# Mutating a minibinder against GreA

The binder covered a stretch of helix and the neighbouring loops on the bacterial transcription elongation factor GreA, a surface that mixes hydrophobic side chains with serines and charged residues. All structures and binding outcomes here were computed, not measured.

Target: MKEAKKKLENEIRKLGRELKAEIPKALKTAAAMGDLSENADYQAAKERQSFLQVRLAQLRERLATLSMVNLSKIPTDKVSYGSKVVLLDLDTDKEVTYKLVSSEESNVKEGLISTASPIGQSLMGREEGDEVQIRTPGGIKNYEIVQFTTLHDG

Starting binder, the first lead: SLSDEEKFEIMVKAVVEFSGISEEKAREGLPEFAEEVKEMVANGELTEEQYDLMTNNPILYAYVYVLNQ

The predicted pose of the binder on its target:
Amino acid sequence: MKEAKKKLENEIRKLGRELKAEIPKALKTAAAMGDLSENADYQAAKERQSFLQVRLAQLRERLATLSMVNLSKIPTDKVSYGSKVVLLDLDTDKEVTYKLVSSEESNVKEGLISTASPIGQSLMGREEGDEVQIRTPGGIKNYEIVQFTTLHDG
Amino acid sequence: SLSDEEKFEIMVKAVVEFSGISEEKAREGLPEFAEEVKEMVANGELTEEQYDLMTNNPILYAYVYVLNQ
């Protein structure tokens, strides 16, 4: 956890320096050399700039998530908010995957179920191998928790 | 993008949902927790950039708040 956070911080710093210092220099140098429309160095610098902007946004979002995990008592060994949970239907042997989210984020069609829902409440705090009964419109279904992630797994 | 007020309202709703406490208690407690997090920034445990990124995820922030109560 601490090493992953430090690696993210270092990568963000490295790419940020490149975006703020090296890319502008490369663009200015290439532009001084001639026609921008056929300037391969200029186009390569623009493509690198775009890549860096997207990559930095992704890394910063991940760092924010890891920072929140460090401030919290989110368990590493129990289903929690943000967990992806793989369930085995004990009657059909088919697997289904849900992600536990807030009601604001829920979308049952995409497998995003609220922690406040009956399904979500049945899963919260559970561990691998636990059997759970889930009330559905079609009746009570029996599942086994095969595996799950937490926000620590990133 | 969401304004700071919109993010706060999302936080309040999420705290109520996650914990069942009253909206009034959530509105009182979230600023106190925010001061604790800001103190971490002042102590060098978090950067200001990290703090800003954390506040841009108000639902997760609310869950972390609830677990620390």
């Amino acid at each position: 956890m601490k090493e992953a956070k430090k690696k993210l911080e270092n990568e963000i710093r490295k790419l940020g320096r490149e975006l703020k210092a090296e890319i502008p220099k490369a663009l200015k140098t290439a532009a001084a050399m001639g026609d921008l429309s056929e300037n391969a160095d200029y186009q390569a610098a623009k493509e690198r700039q775009s890549f860096l902007q997207v990559r930095l946004a992704q890394l910063r979002e991940r760092l924010a998530t890891l920072s929140m995990v460090n401030l919290s008592k989110i368990p590493t060994d129990k289903v929690s908010y943000g967990s992806k949970v793989v369930l085995l239907d004990l009657d059909t042997d088919k697997e289904v995957t849900y992600k536990l989210v807030s009601s604001e984020e829920s979308n049952v069609k995409e497998g995003l179920i609220s922690t406040a829902s009956p399904i979500g409440q049945s899963l919260m705090g559970r561990e691998e191998g636990d059997e759970v009964q889930i009330r559905t419109p079609g009746g009570i279904k029996n599942y086994e928790i095969v595996q799950f992630t937490t926000l620590h797994d990133g | 993008s969401l304004s700071d007020e919109e993010k706060f309202e999302i936080m309040v709703k999420a705290v109520v949902e996650f914990s069942g406490i009253s909206e009034e208690k959530a509105r009182e407690g979230l600023p106190e927790f925010a001061e604790e997090v800001k103190e971490m920034v002042a102590n060098g445990e978090l950067t200001e950039e990290q703090y800003d990124l954390m506040t841009n995820n108000p639902i997760l922030y609310a869950y972390v708040y609830v677990l620390n109560q």

## E49F and I59Y

Binder E49 formed a salt bridge with target R60, and I59 rested on target Y81 and E105. With both mutations in place, the binder was predicted to underperform the current lead. No reliable pose emerged; the lost charge pair or the added bulk could have been responsible.

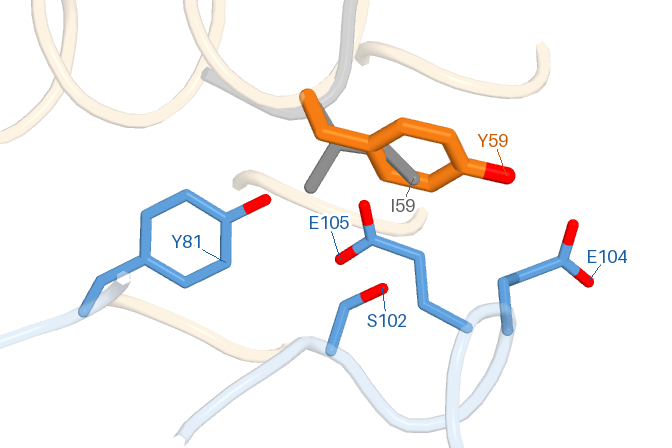
I59Y overlaid on the lead's pose near target Y81 and E105, with the old side chain gray, the new one orange and target residues blue. Only one of the repeated predictions is pictured each time, with dashes for its possible hydrogen bonds; some don't hold up in repeat predictions, and the text doesn't count them.

## Q50K and I59K

Binder Q50, which hydrogen-bonded to target E9, became lysine, as did I59 beside target Y81. The result was a predicted regression from the current lead. Its placement was uncertain, with no sign that nearby target glutamates rewarded the positive charges.

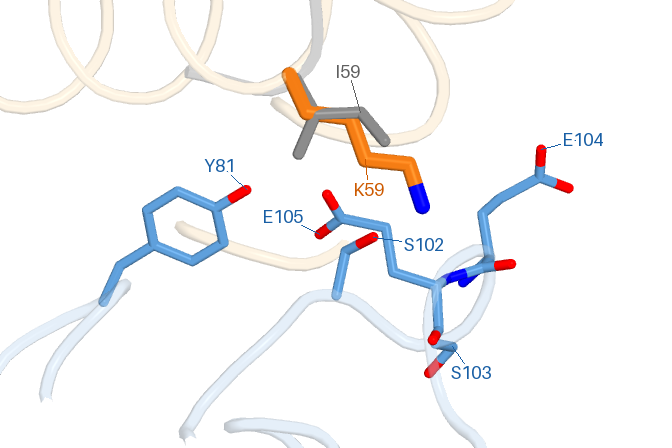
I59K overlaid on the lead's pose near target Y81 and E105.

## I59V, V64G and L67M

In binder helix 4, I59 touched target Y81 and E105, V64 touched target M68, L71 and S72, and L67 touched target I74. This mutant was predicted to bind far more tightly and became the current lead.

V59 kept target Y81, M67 kept target I74, and the G64 backbone hydrogen-bonded to target S72. Smaller side chains may have let the helix settle closer, though no mutation was tested alone.

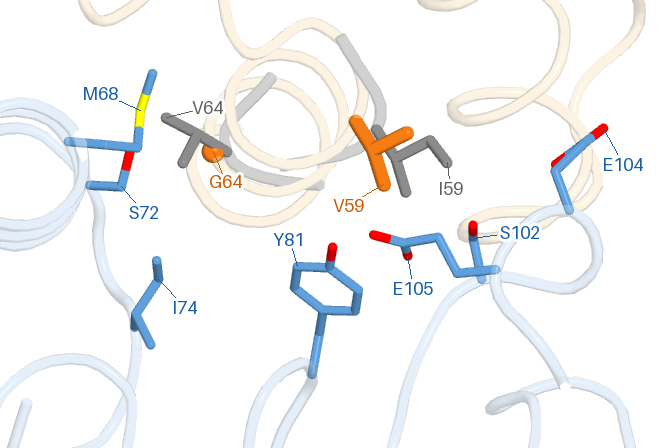
I59V and V64G with target M68, S72 and Y81.

## E17H and M67I

Binder E17 hydrogen-bonded to both backbone and side chain of target S103, while M67 lay against target I74. Computed binding strength shrank sharply, and the pose was unresolved. Histidine probably could not reproduce the carboxylate's bonds, though branched isoleucine may also have fitted poorly.

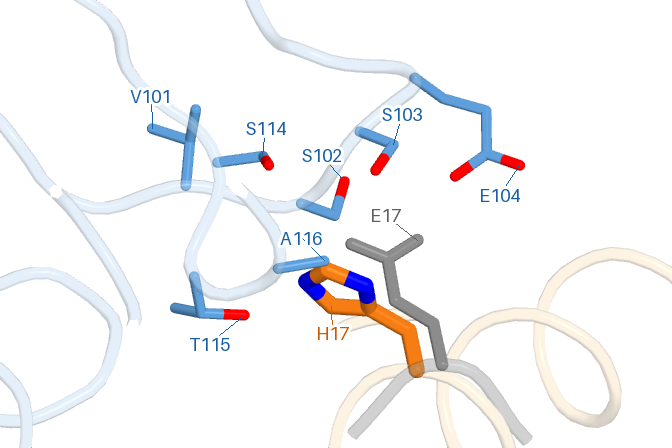
E17H overlaid on the lead's pose near target S102, S103 and A116.

## L53A and V59S

Binder L53 leaned on target R60, L63 and A64, and V59 on target Y81. With these mutations, the binder was predicted to outbind the current lead by a wide margin, and replaced it.

A53 still touched target L63 and A64, while S59 hydrogen-bonded to target S102 and met target E105. Binder I10, F33 and T47 gained contacts as target L71 slipped away. Less bulk and a well-placed hydroxyl plausibly reseated the binder.

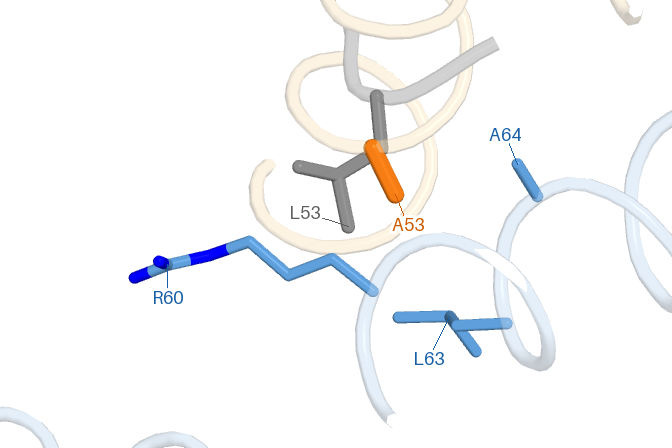
L53A with target R60, L63 and A64.

## S59G, L60N and M67L

Binder S59 bonded to target S102, L60 touched target L151, and M67 met target K73 and I74. The mutant was a large predicted step back from the current lead, with no dependable pose. Losing both the hydroxyl and the hydrophobic side chain at 60 may have loosened helix 4.

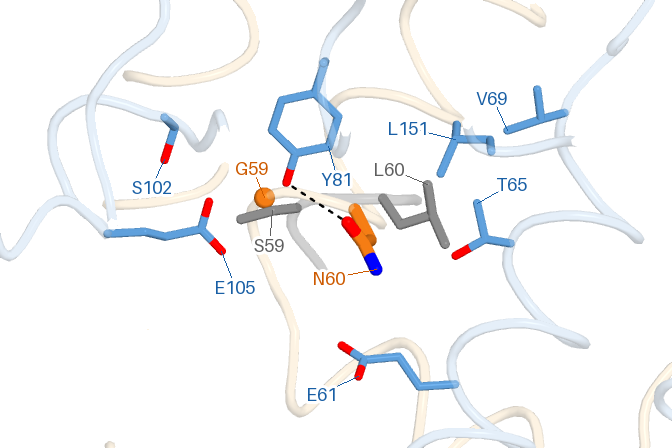
L60N and S59G with target Y81, S102 and L151.

## A53L and L60F

Binder A53 sat against target L63 and A64, and L60 against target L151. This mutant was predicted to bind much less tightly than the current lead and could not be placed reliably. Both side chains grew, so crowding was a plausible cause.

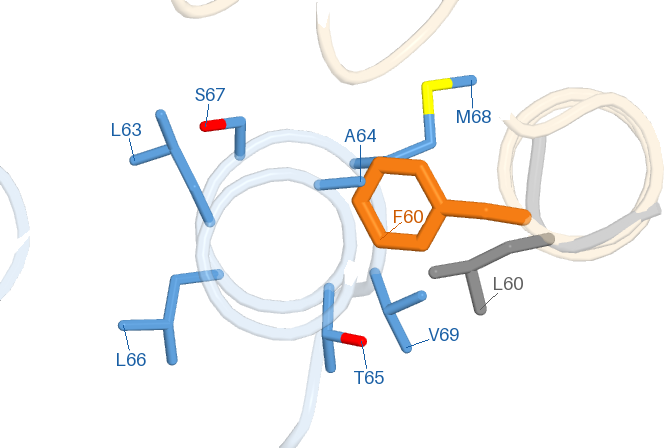
L60F overlaid on the lead's pose near target T65, M68 and V69.

## F18Q and S59W

Binder F18 covered target Y81 and S102, and S59 bonded to that same serine. Modelled binding strength fell steeply, leaving no clear pose. Glutamine removed an aromatic surface, and tryptophan was probably too large for serine's place.

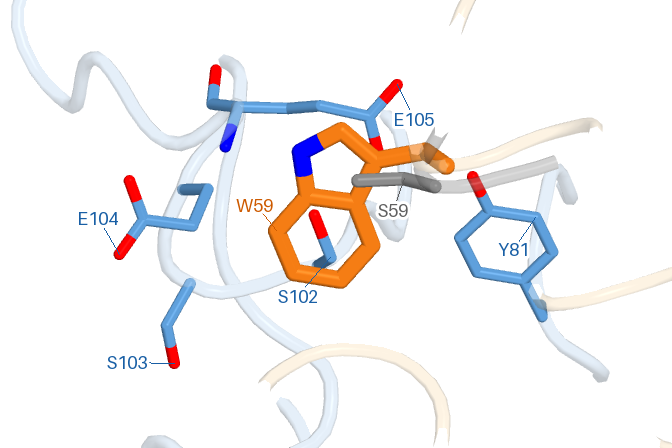
S59W overlaid on the lead's pose near target Y81, S102 and E105.

## E17T, L46R and E49N

Binder E17 bonded to target S103 and T115, L46 grazed target S67, and E49 touched target E9 and L63. So mutated, the binder was expected to fall far short of the current lead. Its pose was uncertain; threonine was perhaps too short for glutamate's hydrogen bonds.

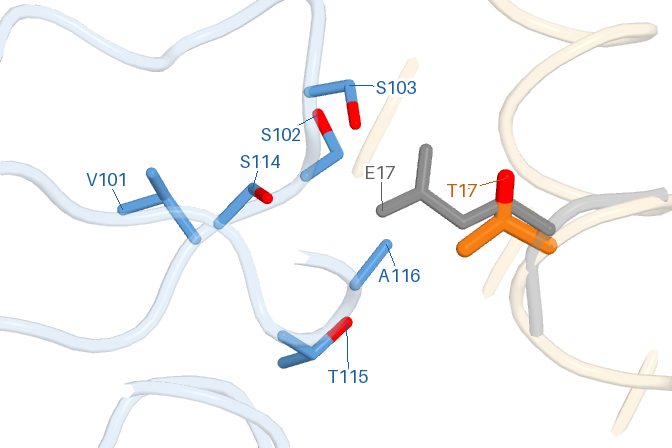
E17T overlaid on the lead's pose near target S103 and T115.

## E49Q and Y63W

Binder E49 lay against target E9 and L63, and Y63 among target V69, I74, Y81 and L151. The prediction was essentially no change from the current lead, which was retained.

Q49 hydrogen-bonded to target R13 and the backbone of target E9. W63 kept target Y81 but traded its other partners for target M68 and M124. Gains and losses may have cancelled.

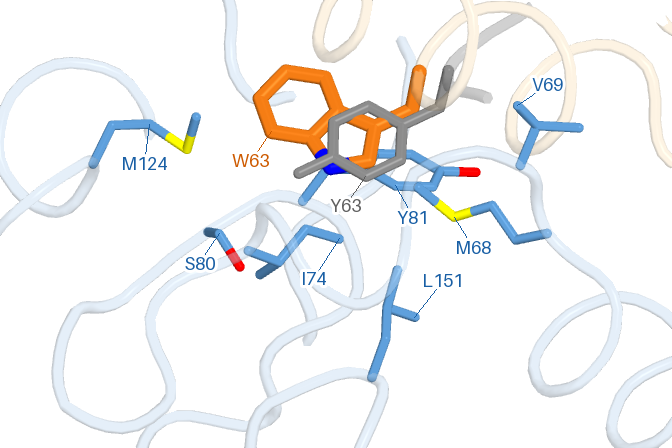
Y63W with target M68, Y81 and M124.

## G64Q and M67Y

Binder G64 brushed target M68 and V69, while M67 touched target I74 and hydrogen-bonded through its backbone to target K73. The mutant was predicted to bind far less tightly than the current lead.

Q64 met target M68, and Y67 reached target P75 but lacked the backbone bond. Binder E49 and N57 lost contacts, suggesting that the added bulk displaced the binder.

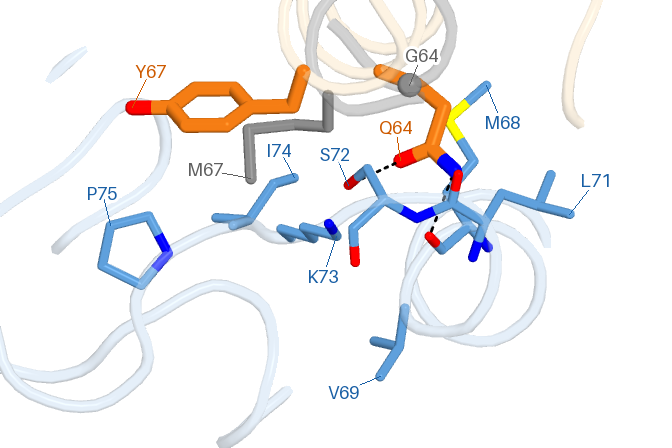
M67Y and G64Q with target M68, K73, I74 and P75.

## K13E, Y63F and M67E

Binder K13 formed a salt bridge with target E104, while Y63 and M67 shared target I74. Predicted binding strength dropped heavily, and no convincing pose remained. Glutamate could have repelled target E104 from position 13, or suited the hydrophobic contact at 67 poorly.

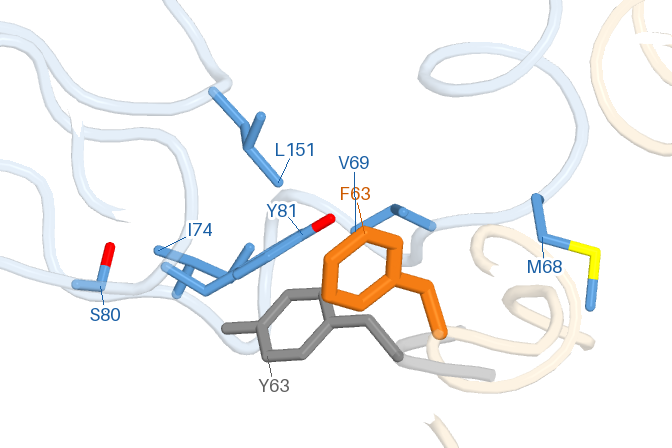
Y63F overlaid on the lead's pose near target I74, Y81 and L151.

## L46T, Q50E and L60V

Binder L46 skimmed target S67, Q50 bonded to target E9, and L60 touched target L151. With these mutations, the binder was predicted to underperform the current lead.

T46 made no lasting contact, and V60 lay on target A64, T65, M68 and Y81. E50 paired with target K5 and bonded to target S67, but both it and binder E49 sat near target E9. Repulsion may have outweighed the new bonds.

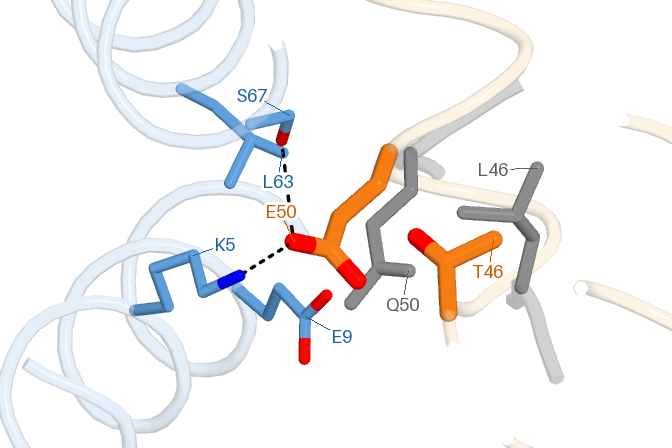
Q50E and L46T with target K5, E9 and S67.

## K13Q and F33W

Binder K13 paired with target E104, and F33 touched target M68. Computed binding was about level with the current lead, which stayed. Neither new residue held a steady contact, so the old ones seemed dispensable, perhaps offset by binder M40 and L46 reaching target L71.

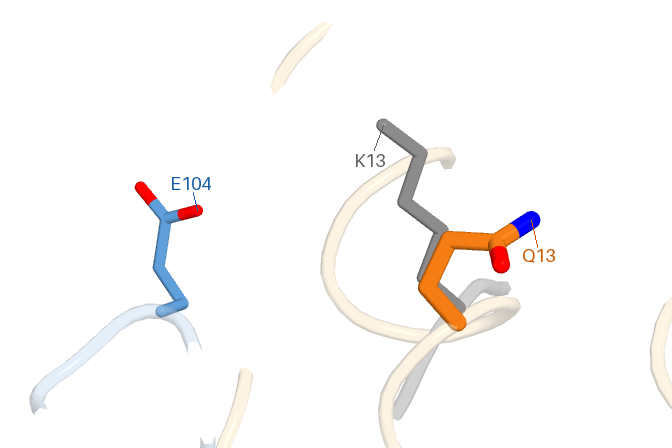
K13Q with target E104.

## L60R and M67L

Binder L60 touched target L151, and M67 met target K73 and I74. This mutant was predicted to bind much more weakly than the current lead.

Binder L67 preserved methionine's contacts. The new arginine formed a salt bridge with target E61 and bonded to target T65, but approached positively charged target K99. That repulsion, or the cost of burying a charge, may explain the loss.

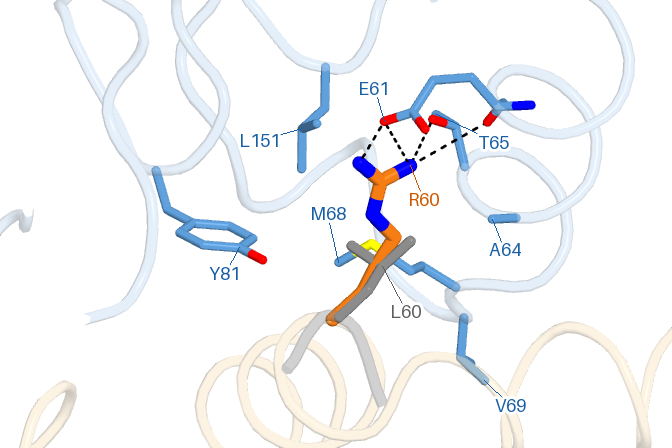
L60R with target E61, T65 and M68.

## F18L, S59G and Y63E

Binder F18 and Y63 both contacted target Y81, and S59 bonded to target S102. Expected binding strength declined greatly, and the pose was undetermined. Removing both rings and the hydroxyl probably left this patch poorly covered.

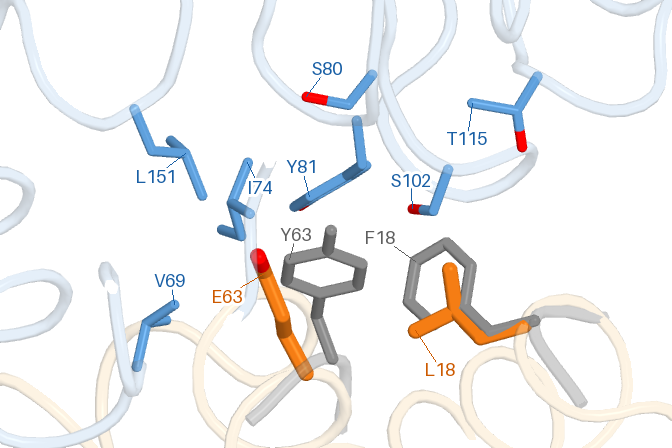
Y63E and F18L overlaid on the lead's pose near target I74, Y81 and S102.

## N43K, A53K and S59I

Binder N43 had no stable target contact, A53 touched target L63 and A64, and S59 bonded to target S102. Carrying these mutations, the binder was predicted to trail the current lead by far. No trustworthy pose emerged; the larger side chains likely undid the close fit at 53 and 59.

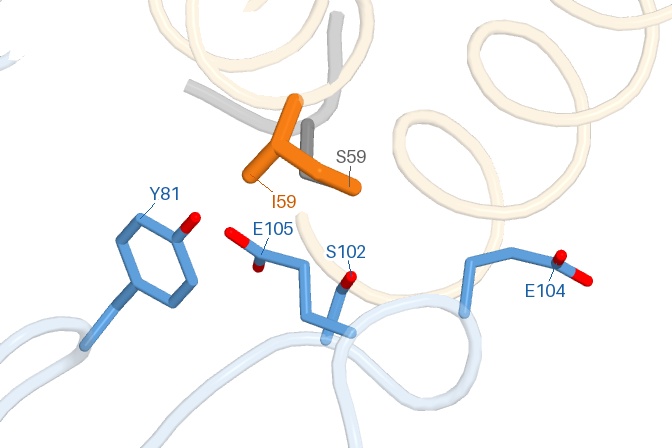
S59I overlaid on the lead's pose near target Y81, S102 and E105.

## The final design

The best design carried L53A, I59S, V64G and L67M. It had a confidently modelled interface and was predicted to bind far better than the start.

Final binder: SLSDEEKFEIMVKAVVEFSGISEEKAREGLPEFAEEVKEMVANGELTEEQYDAMTNNPSLYAYGYVMNQ

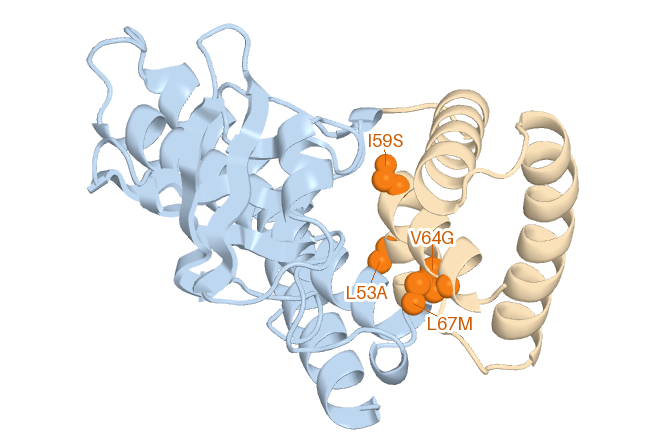
The final complex, with the target pale blue, the binder pale orange and the side chains changed from the start as orange spheres.

## What GreA wanted from a binder

The predictions favored small binder residues at close approaches: alanine at 53 against target L63 and A64, serine at 59 bonding to target S102, and glycine at 64. They also favored hydrophobic cover, with binder F18 on target Y81, L60 on target L151, M67 on target I74, and tyrosine or tryptophan at 63. Binder E17 supplied hydrogen bonds to target S103 and T115, and neutral Q50 one to target E9.

The predictions disfavored bulk at binder positions 53, 59 and 64, charge at 60, 63 or 67, added acid near target E9, and replacing binder E17 or F18. New salt bridges did not guarantee better predicted binding. Because mutations always came in groups, each single-position preference remained an inference.